The target was a phage tail protein from Pseudomonas sp. PA15(2017): MISIKLSPFRGDQPAPSVSTNGFALTINGEVFDFSPLQDGQALPATAVNSEWFTDEITRAGDTLFVTLRLPYGLNPSDAVAFPDPIRVTKAGTVKLPLDAGPDLAELPWPVDGEEAP

The starting binder was an antibody Fv, with a heavy and a light variable domain: VH: EVQLQESGPSLVKPSQTLSLTCSVTGDSVTSGAWSWIRKFPGNKLEYMGYIFLLDLTSYHPSLKSRISITRDTSKNQHYLQLSSVTTEDTATYYCANNFPDYWGEGTLVTVSA VL: DIVLTQSPATLSVTPGDSVSLSCRASQSSSNSFHWYQQKSHESPRLLIKYTSTLESGIPSRFSGSGSGTDFTLSINSVETEDFGMYFCQQWSSSLMTFGGGTKLEIK

Backbone model:
Amino acid sequence: MISIKLSPFRGDQPAPSVSTNGFALTINGEVFDFSPLQDGQALPATAVNSEWFTDEITRAGDTLFVTLRLPYGLNPSDAVAFPDPIRVTKAGTVKLPLDAGPDLAELPWPVDGEEAP
Amino acid sequence: EVQLQESGPSLVKPSQTLSLTCSVTGDSVTSGAWSWIRKFPGNKLEYMGYIFLLDLTSYHPSLKSRISITRDTSKNQHYLQLSSVTTEDTATYYCANNFPDYWGEGTLVTVSA
Amino acid sequence: DIVLTQSPATLSVTPGDSVSLSCRASQSSSNSFHWYQQKSHESPRLLIKYTSTLESGIPSRFSGSGSGTDFTLSINSVETEDFGMYFCQQWSSSLMTFGGGTKLEIK
Repeated sequence: MISIKLSPFRGDQPAPSVSTNGFALTINGEVFDFSPLQDGQALPATAVNSEWFTDEITRAGDTLFVTLRLPYGLNPSDAVAFPDPIRVTKAGTVKLPLDAGPDLAELPWPVDGEEAP
Repeated sequence: EVQLQESGPSLVKPSQTLSLTCSVTGDSVTSGAWSWIRKFPGNKLEYMGYIFLLDLTSYHPSLKSRISITRDTSKNQHYLQLSSVTTEDTATYYCANNFPDYWGEGTLVTVSA
Repeated sequence: DIVLTQSPATLSVTPGDSVSLSCRASQSSSNSFHWYQQKSHESPRLLIKYTSTLESGIPSRFSGSGSGTDFTLSINSVETEDFGMYFCQQWSSSLMTFGGGTKLEIK
């Protein structure tokens, strides 16, 4: 099982594509395999060549614990601003909490010409 | 593509230390895990152990008292040392990356008086 | 120790046949189960990773399935280059073990 804690941060980049298989995570097409991390061991995020991992990566029993950064834009929903941990018990795509892109209805009015109101 | 090549003696006397080198090209030994596997006569495979990030190691319990896996990042090599060998350590020894994804060509080591 | 029992020990087939090779674990194998092929005078190569993930460059006639203690490697329409030894491997916590192998040979 992989327990994924999410650490929200303000950024304009898209949320990562995440999938798992065993103790391997694939993030934006790059594979990070933590199968060698044994029960009771830990790695600092700086030991992993990826900016998506933050905090320690730890193994306890048959559970791998990771924390991934989760970007949020303007006006994030509660699911993105205060995300619950994700428990992954099966291989495949991990569904992250996501917001829709910017809504034109949030702009004052003009859709033609980019003048401030 | 990762390529691995074992080197070392093909004949070792009982009670001596078997020392093997794995030379790696196409990837750095500083990333991922680097392992040793051996194949006994009769096609039995044994996973001996590995070295991982921050030099974390794991060894097969039956070998724990006499095995050492290390690496030298400047030479892009990793090493197996197996002390106090007996004729039962006669096998083809493979180095590999990860668990394993790619295997070396293998080297036959015979332990004989 | 987790013991992997492969069956049958030898499987004799004609090219074009479809076959299944069995691997049974003595207890549940939780996260990493892999299949390897070793042809005569060659090093083993990875075929299937994590039960069912086909390794890059491996023909699509190979597939893997299973869960719990029972795992299967399937070859749809065996080709002459497929003859050789097949090994299963499990990876739990800190212990990795291999099965005894299945020899796939021409009938």

The site centered on a target loop running from F34 to Q38, together with a nearby stretch from Q41 to V48. In the starting design, heavy A33, Y50, F52 and F99 gathered around the target's P36, while heavy F52, L53, L54 and L56 lay against its L43. The light chain reached the target around N21, D33 and S35. Residues are numbered sequentially along each chain, not by an antibody numbering scheme, and those labeled heavy or light belong to the binder.

Nothing was tested at the bench: all structures and binding effects here are a model's predictions. Each candidate was built from, and compared with, the best design up to that point, called the parent.

## Candidate 1: heavy Y50R

Heavy Y50, in CDR-H2, packed against the target's P36 and hydrogen bonded to its backbone. Changing it to arginine was predicted to be severely damaging, and the candidate was dropped.

The model found no convincing way to place this antibody on the target. Arginine can donate hydrogen bonds, but it is flexible and charged, probably a poor substitute for an aromatic ring resting against proline.

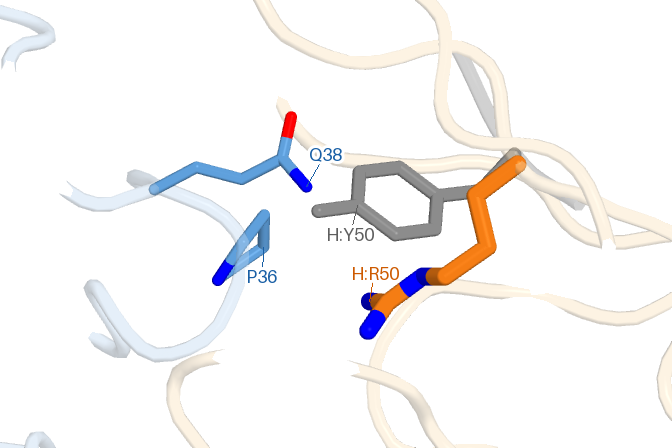
Heavy Y50R overlaid on the parent's pose near target P36 and Q38, with the old side chain in gray, the new one in orange and target residues in blue. Only one of the repeated predictions is pictured each time, with dashes for its possible hydrogen bonds; only those that persist from model to model count as bonds in the text.

## Candidate 2: heavy A33I

Heavy A33, in CDR-H1, touched the same target proline with its methyl group. With isoleucine in its place, predicted affinity fell sharply, so alanine stayed.

No reliable bound arrangement emerged. A likely explanation is crowding, since a larger, branched side chain could keep P36 from settling among the surrounding aromatic rings.

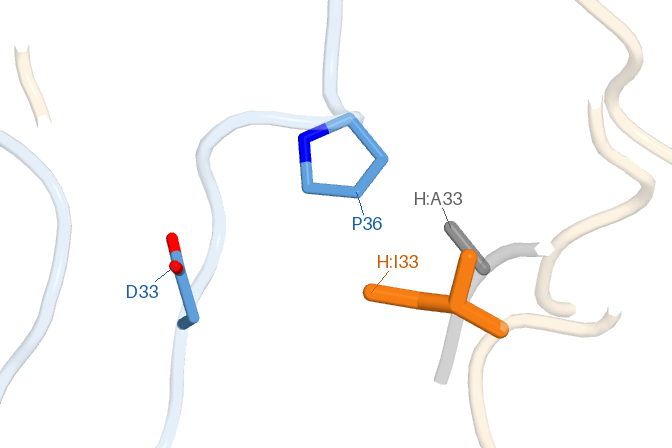
Heavy A33I with target D33 and P36.

## Candidate 3: heavy L53G

This mutation removed the side chain of heavy L53, a CDR-H2 residue that leaned on the target's L43. It was computed to be strongly unfavorable and was not kept.

The position of the antibody became uncertain. Glycine offers no side chain to cover an exposed leucine and also loosens the backbone, and either effect could have contributed.

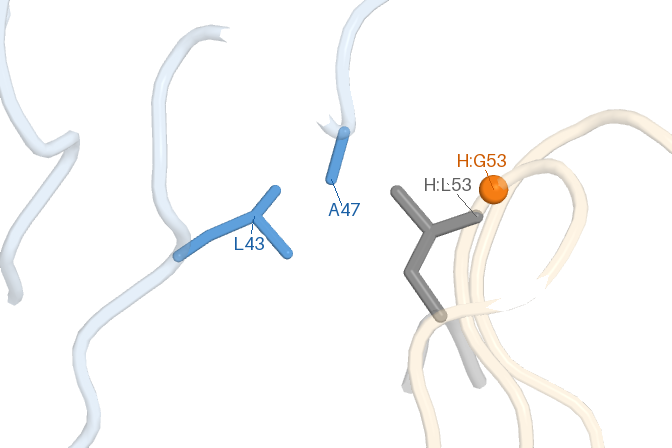
Heavy L53G with target L43 and A47.

## Candidate 4: light K49N and S94R

Light K49, in the framework, only grazed the target's N21, and light S94, in CDR-L3, had similarly faint contact with Q38. The mutations to asparagine and arginine were together predicted to be tolerated, with no real gain, and the parent was retained.

Light N49 formed a hydrogen bond to the target's N21, while light R94 still only brushed Q38. An exposed hydrogen bond may add little because water can satisfy the same groups, although opposing effects of the two mutations could not be excluded.

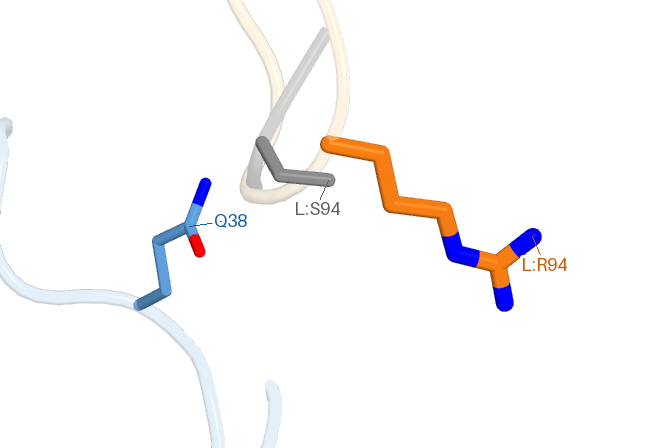
Light S94R with target Q38.

## Candidate 5: light N31D

Light N31, in CDR-L1, sat at the fringe of the interface, just within reach of the target's G22, F23 and D62. Making it an aspartate left predicted affinity about the same, and the mutation was not carried forward.

Light D31 had no consistent contact with the target, while light W91 picked up packing against P36. The position appeared too peripheral for the added charge to matter much.

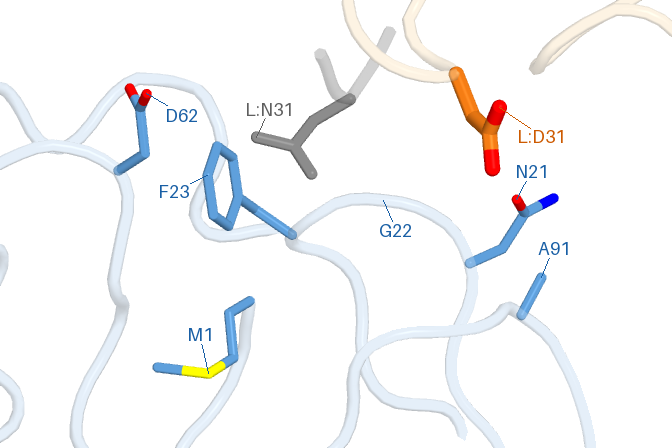
Light N31D with nearby target residues, including G22, F23 and D62.

## Candidate 6: heavy N98F

Heavy N98, in CDR-H3, made no lasting contact with the target. A phenylalanine here was expected to enhance affinity, and this candidate became the parent.

Heavy F98 packed on the target's S35 and P36. Its neighbor, heavy F99, gave up those same contacts, and light T53 lost a hydrogen bond to the target's N21. The gain thus came with one ring taking over from another, which suggests that position 98 offered a better approach to the proline.

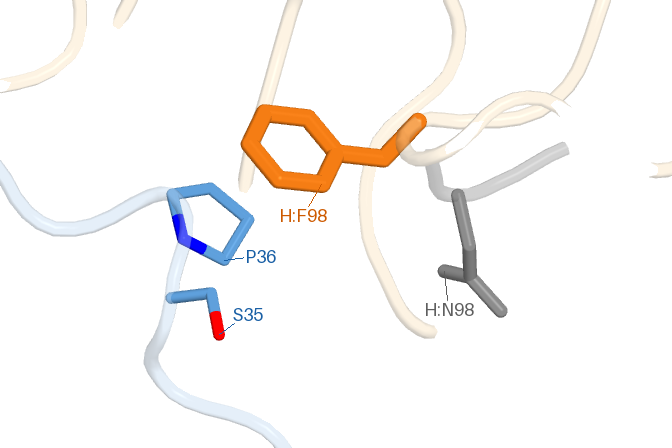
Heavy N98F with target S35 and P36.

## Candidate 7: heavy L54I

Heavy L54, in CDR-H2, rested against the target's L43, P44 and A47. Its replacement by isoleucine was expected to reduce affinity greatly, and the parent stood.

The model could not settle on a binding pose. The two residues match in size and are both hydrophobic, so shape was the likelier problem. Isoleucine branches right beside the backbone and may have hindered the turn that this loop needed.

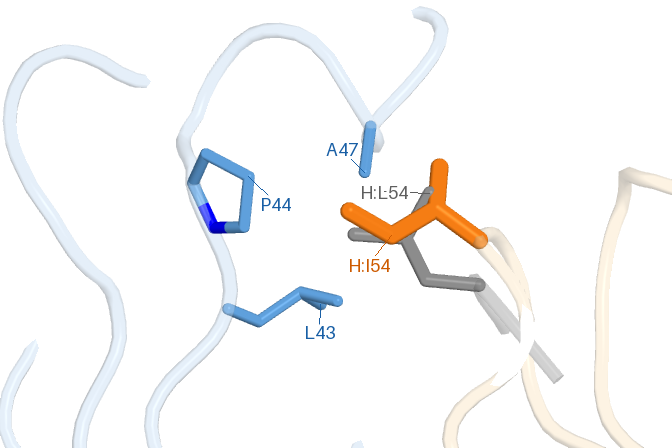
Heavy L54I with target L43, P44 and A47.

## Candidate 8: heavy Y50F

In the current parent, heavy Y50 packed on the target's P36 and hydrogen bonded to both the P36 backbone and Q38. Phenylalanine removed only its hydroxyl. Predicted affinity fell, and tyrosine was kept.

Heavy F50 still packed on P36, but the hydrogen bonds were gone. Taken with the arginine result, this suggested that the ring helped seat the proline and the hydroxyl added a useful polar anchor.

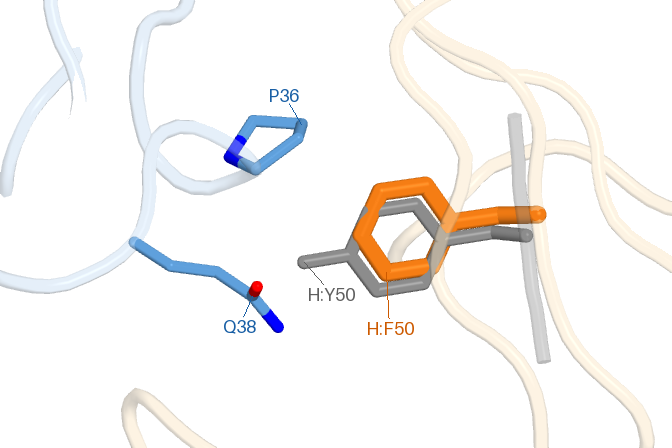
Heavy Y50F with target P36 and Q38.

## Candidate 9: heavy L54V and S58L

Valine replaced heavy L54, beside the target's L43, P44 and A47, and leucine replaced heavy S58, a CDR-H2 residue hydrogen bonded to the target's Q38. The pair was computed to be highly unfavorable and was discarded.

There was no trustworthy complex to inspect. Valine branches near the backbone as isoleucine does, and leucine cannot hydrogen bond through its side chain. Both were plausible causes, but their effects could not be separated.

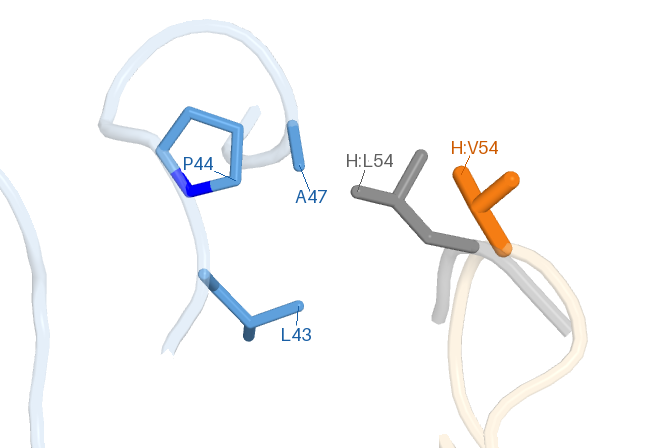
Heavy L54V overlaid on the parent's pose, with target L43, P44 and A47.

## Candidate 10: heavy L53N and L54I

Both of these heavy-chain leucines touched the target's L43, with heavy L54 also reaching P44 and A47. Changing them to asparagine and isoleucine was predicted to be very damaging, and neither mutation was adopted.

The binding mode was again unresolved. Heavy L54I had already caused a large predicted loss alone, so this candidate said little about asparagine at position 53, even though a polar amide seems an unlikely partner for leucine.

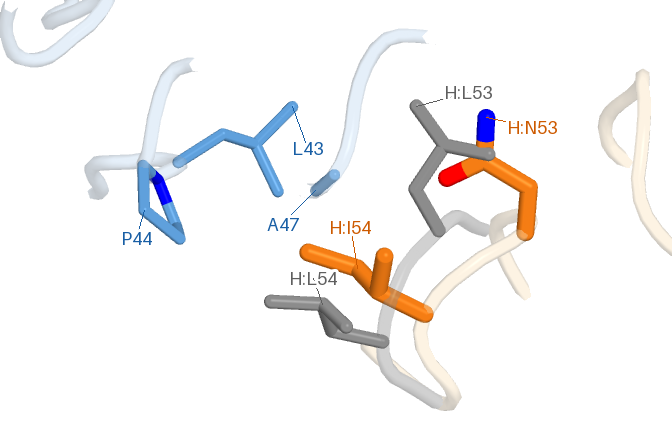
Heavy L53N and L54I overlaid on the parent's pose, with target L43, P44 and A47.

## Candidate 11: heavy F52L and S58G

Heavy F52, in CDR-H2, spanned the target's P36, L37 and L43, while heavy S58 hydrogen bonded to Q38. With leucine and glycine at these respective positions, predicted affinity fell steeply. The parent was unchanged.

No well-defined pose remained. Leucine may have been too small to bridge the two parts of the site, and glycine removed a polar contact, but neither mutation was tried alone.

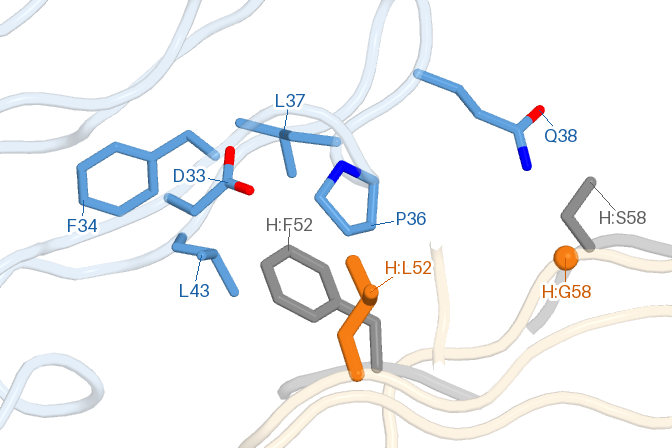
Heavy F52L and S58G overlaid on the parent's pose, with target residues including P36, L37, Q38 and L43.

## Candidate 12: heavy Y50F and F52L

This candidate altered two rings beside the target's P36: heavy Y50, which also bonded to Q38, and heavy F52, which also touched L37 and L43. The combination was expected to reduce affinity substantially and was set aside.

The model could not place it with confidence. Heavy Y50F alone had been less harmful and had kept its pose, so losing the ring at position 52 probably added to the damage.

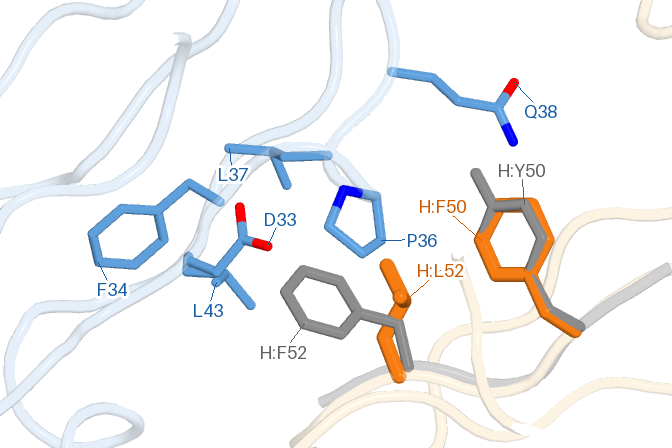
Heavy Y50F and F52L overlaid on the parent's pose, with target residues including P36, L37, Q38 and L43.

## Candidate 13: heavy S58N

Here heavy S58, with its hydrogen bond to the target's Q38, was changed alone to asparagine. The mutation was computed to be favorable and entered the parent.

Heavy N58 packed against Q38 in place of the serine's hydrogen bond, and the backbone of light S94 gained a hydrogen bond to Q38. The slightly larger side chain, still polar, may have helped position the glutamine between the two antibody chains.

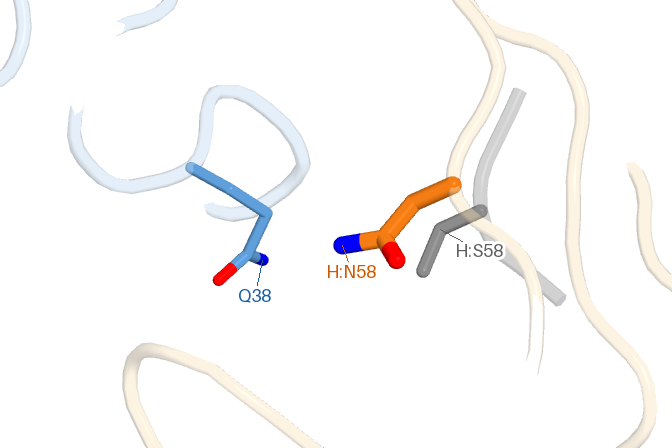
Heavy S58N with target Q38.

## Candidate 14: heavy L54G

Glycine was next placed at heavy L54, removing the side chain that lay on the target's L43, P44 and A47. This was predicted to be advantageous, making the candidate the new parent.

Heavy G54 only skimmed A47. Light W91 gained packing on the target's Q38, while the light S94 backbone lost its bond to that residue. These contacts did not readily explain the gain. Glycine may have eased a turn that isoleucine and valine strained, implying that backbone freedom mattered more here than hydrophobic contact.

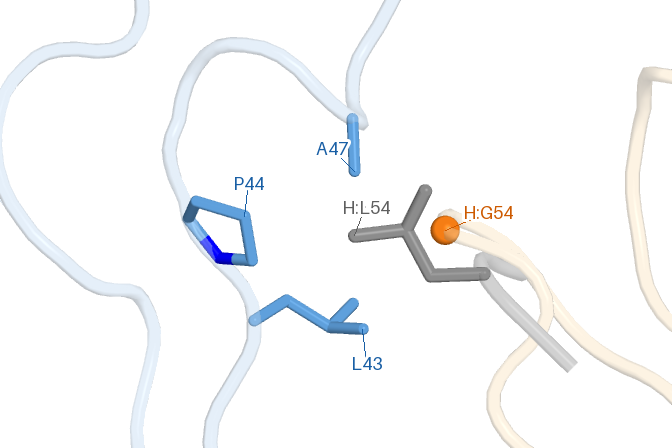
Heavy L54G with target L43, P44 and A47.

## Candidate 15: heavy L53Y and light S93K

Heavy L53, packed on the target's L43, became tyrosine, and light S93, a CDR-L3 residue in marginal contact with the target's Q38, became lysine. Predicted affinity rose, and both mutations were kept.

Heavy Y53 reached across the target's F34, L43, A47 and V48. Light K93 remained barely in touch with Q38, and the light S94 backbone regained its hydrogen bond there. Broader coverage of a hydrophobic patch would fit the earlier loss with glycine at position 53, but no candidate separated the tyrosine's contribution from the lysine's.

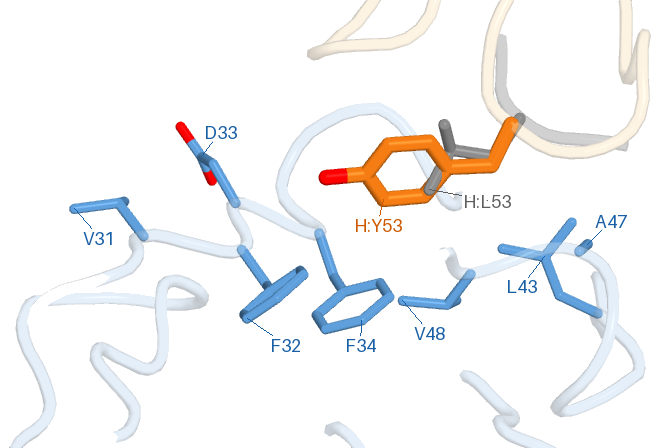
Heavy L53Y with target residues including F34, L43, A47 and V48.

## The resulting design and what the target favors

Candidate 15 was the best overall, carrying heavy L53Y, L54G, S58N and N98F along with light S93K. Its predicted affinity was far above that of the starting design, and its interface was modeled with confidence.

Its sequence was: VH: EVQLQESGPSLVKPSQTLSLTCSVTGDSVTSGAWSWIRKFPGNKLEYMGYIFYGDLTNYHPSLKSRISITRDTSKNQHYLQLSSVTTEDTATYYCANFFPDYWGEGTLVTVSA VL: DIVLTQSPATLSVTPGDSVSLSCRASQSSSNSFHWYQQKSHESPRLLIKYTSTLESGIPSRFSGSGSGTDFTLSINSVETEDFGMYFCQQWSKSLMTFGGGTKLEIK

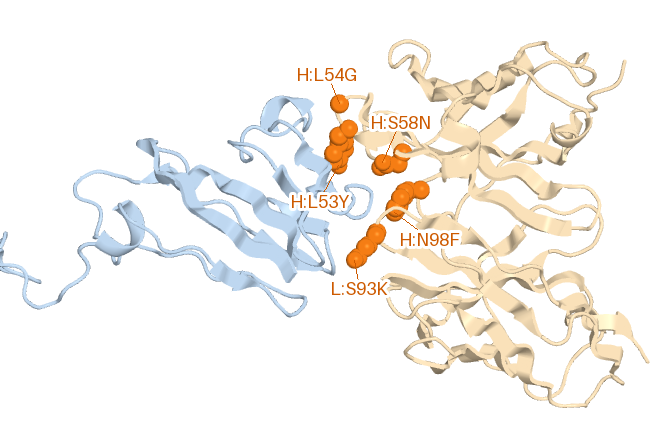
The final complex, with the target in pale blue, the binder in pale orange and side chains that differ from the start as orange spheres.

The predictions favored an interface carried mainly by the heavy chain. Around the target's P36, they preferred a small residue at heavy 33, tyrosine at heavy 50 for both packing and hydrogen bonding, and phenylalanine at heavy 98. The hydrophobic patch of F34, L43, A47 and V48 was best covered by aromatic rings at heavy 52 and 53, supported by heavy L56 and with a flexible glycine at heavy 54. The polar edge suited asparagine at heavy 58, which in the final model packed on the target's Q38 and hydrogen bonded to Q41, while the light S94 backbone also held Q38.

The predictions argued against bulk at heavy 33, arginine or loss of the hydroxyl at heavy 50, glycine at heavy 53, and branching next to the backbone at heavy 54. Replacing the ring at heavy 52 also looked costly, though it was only tried in combination. Polar substitutions at the light-chain fringe offered little predicted benefit on their own.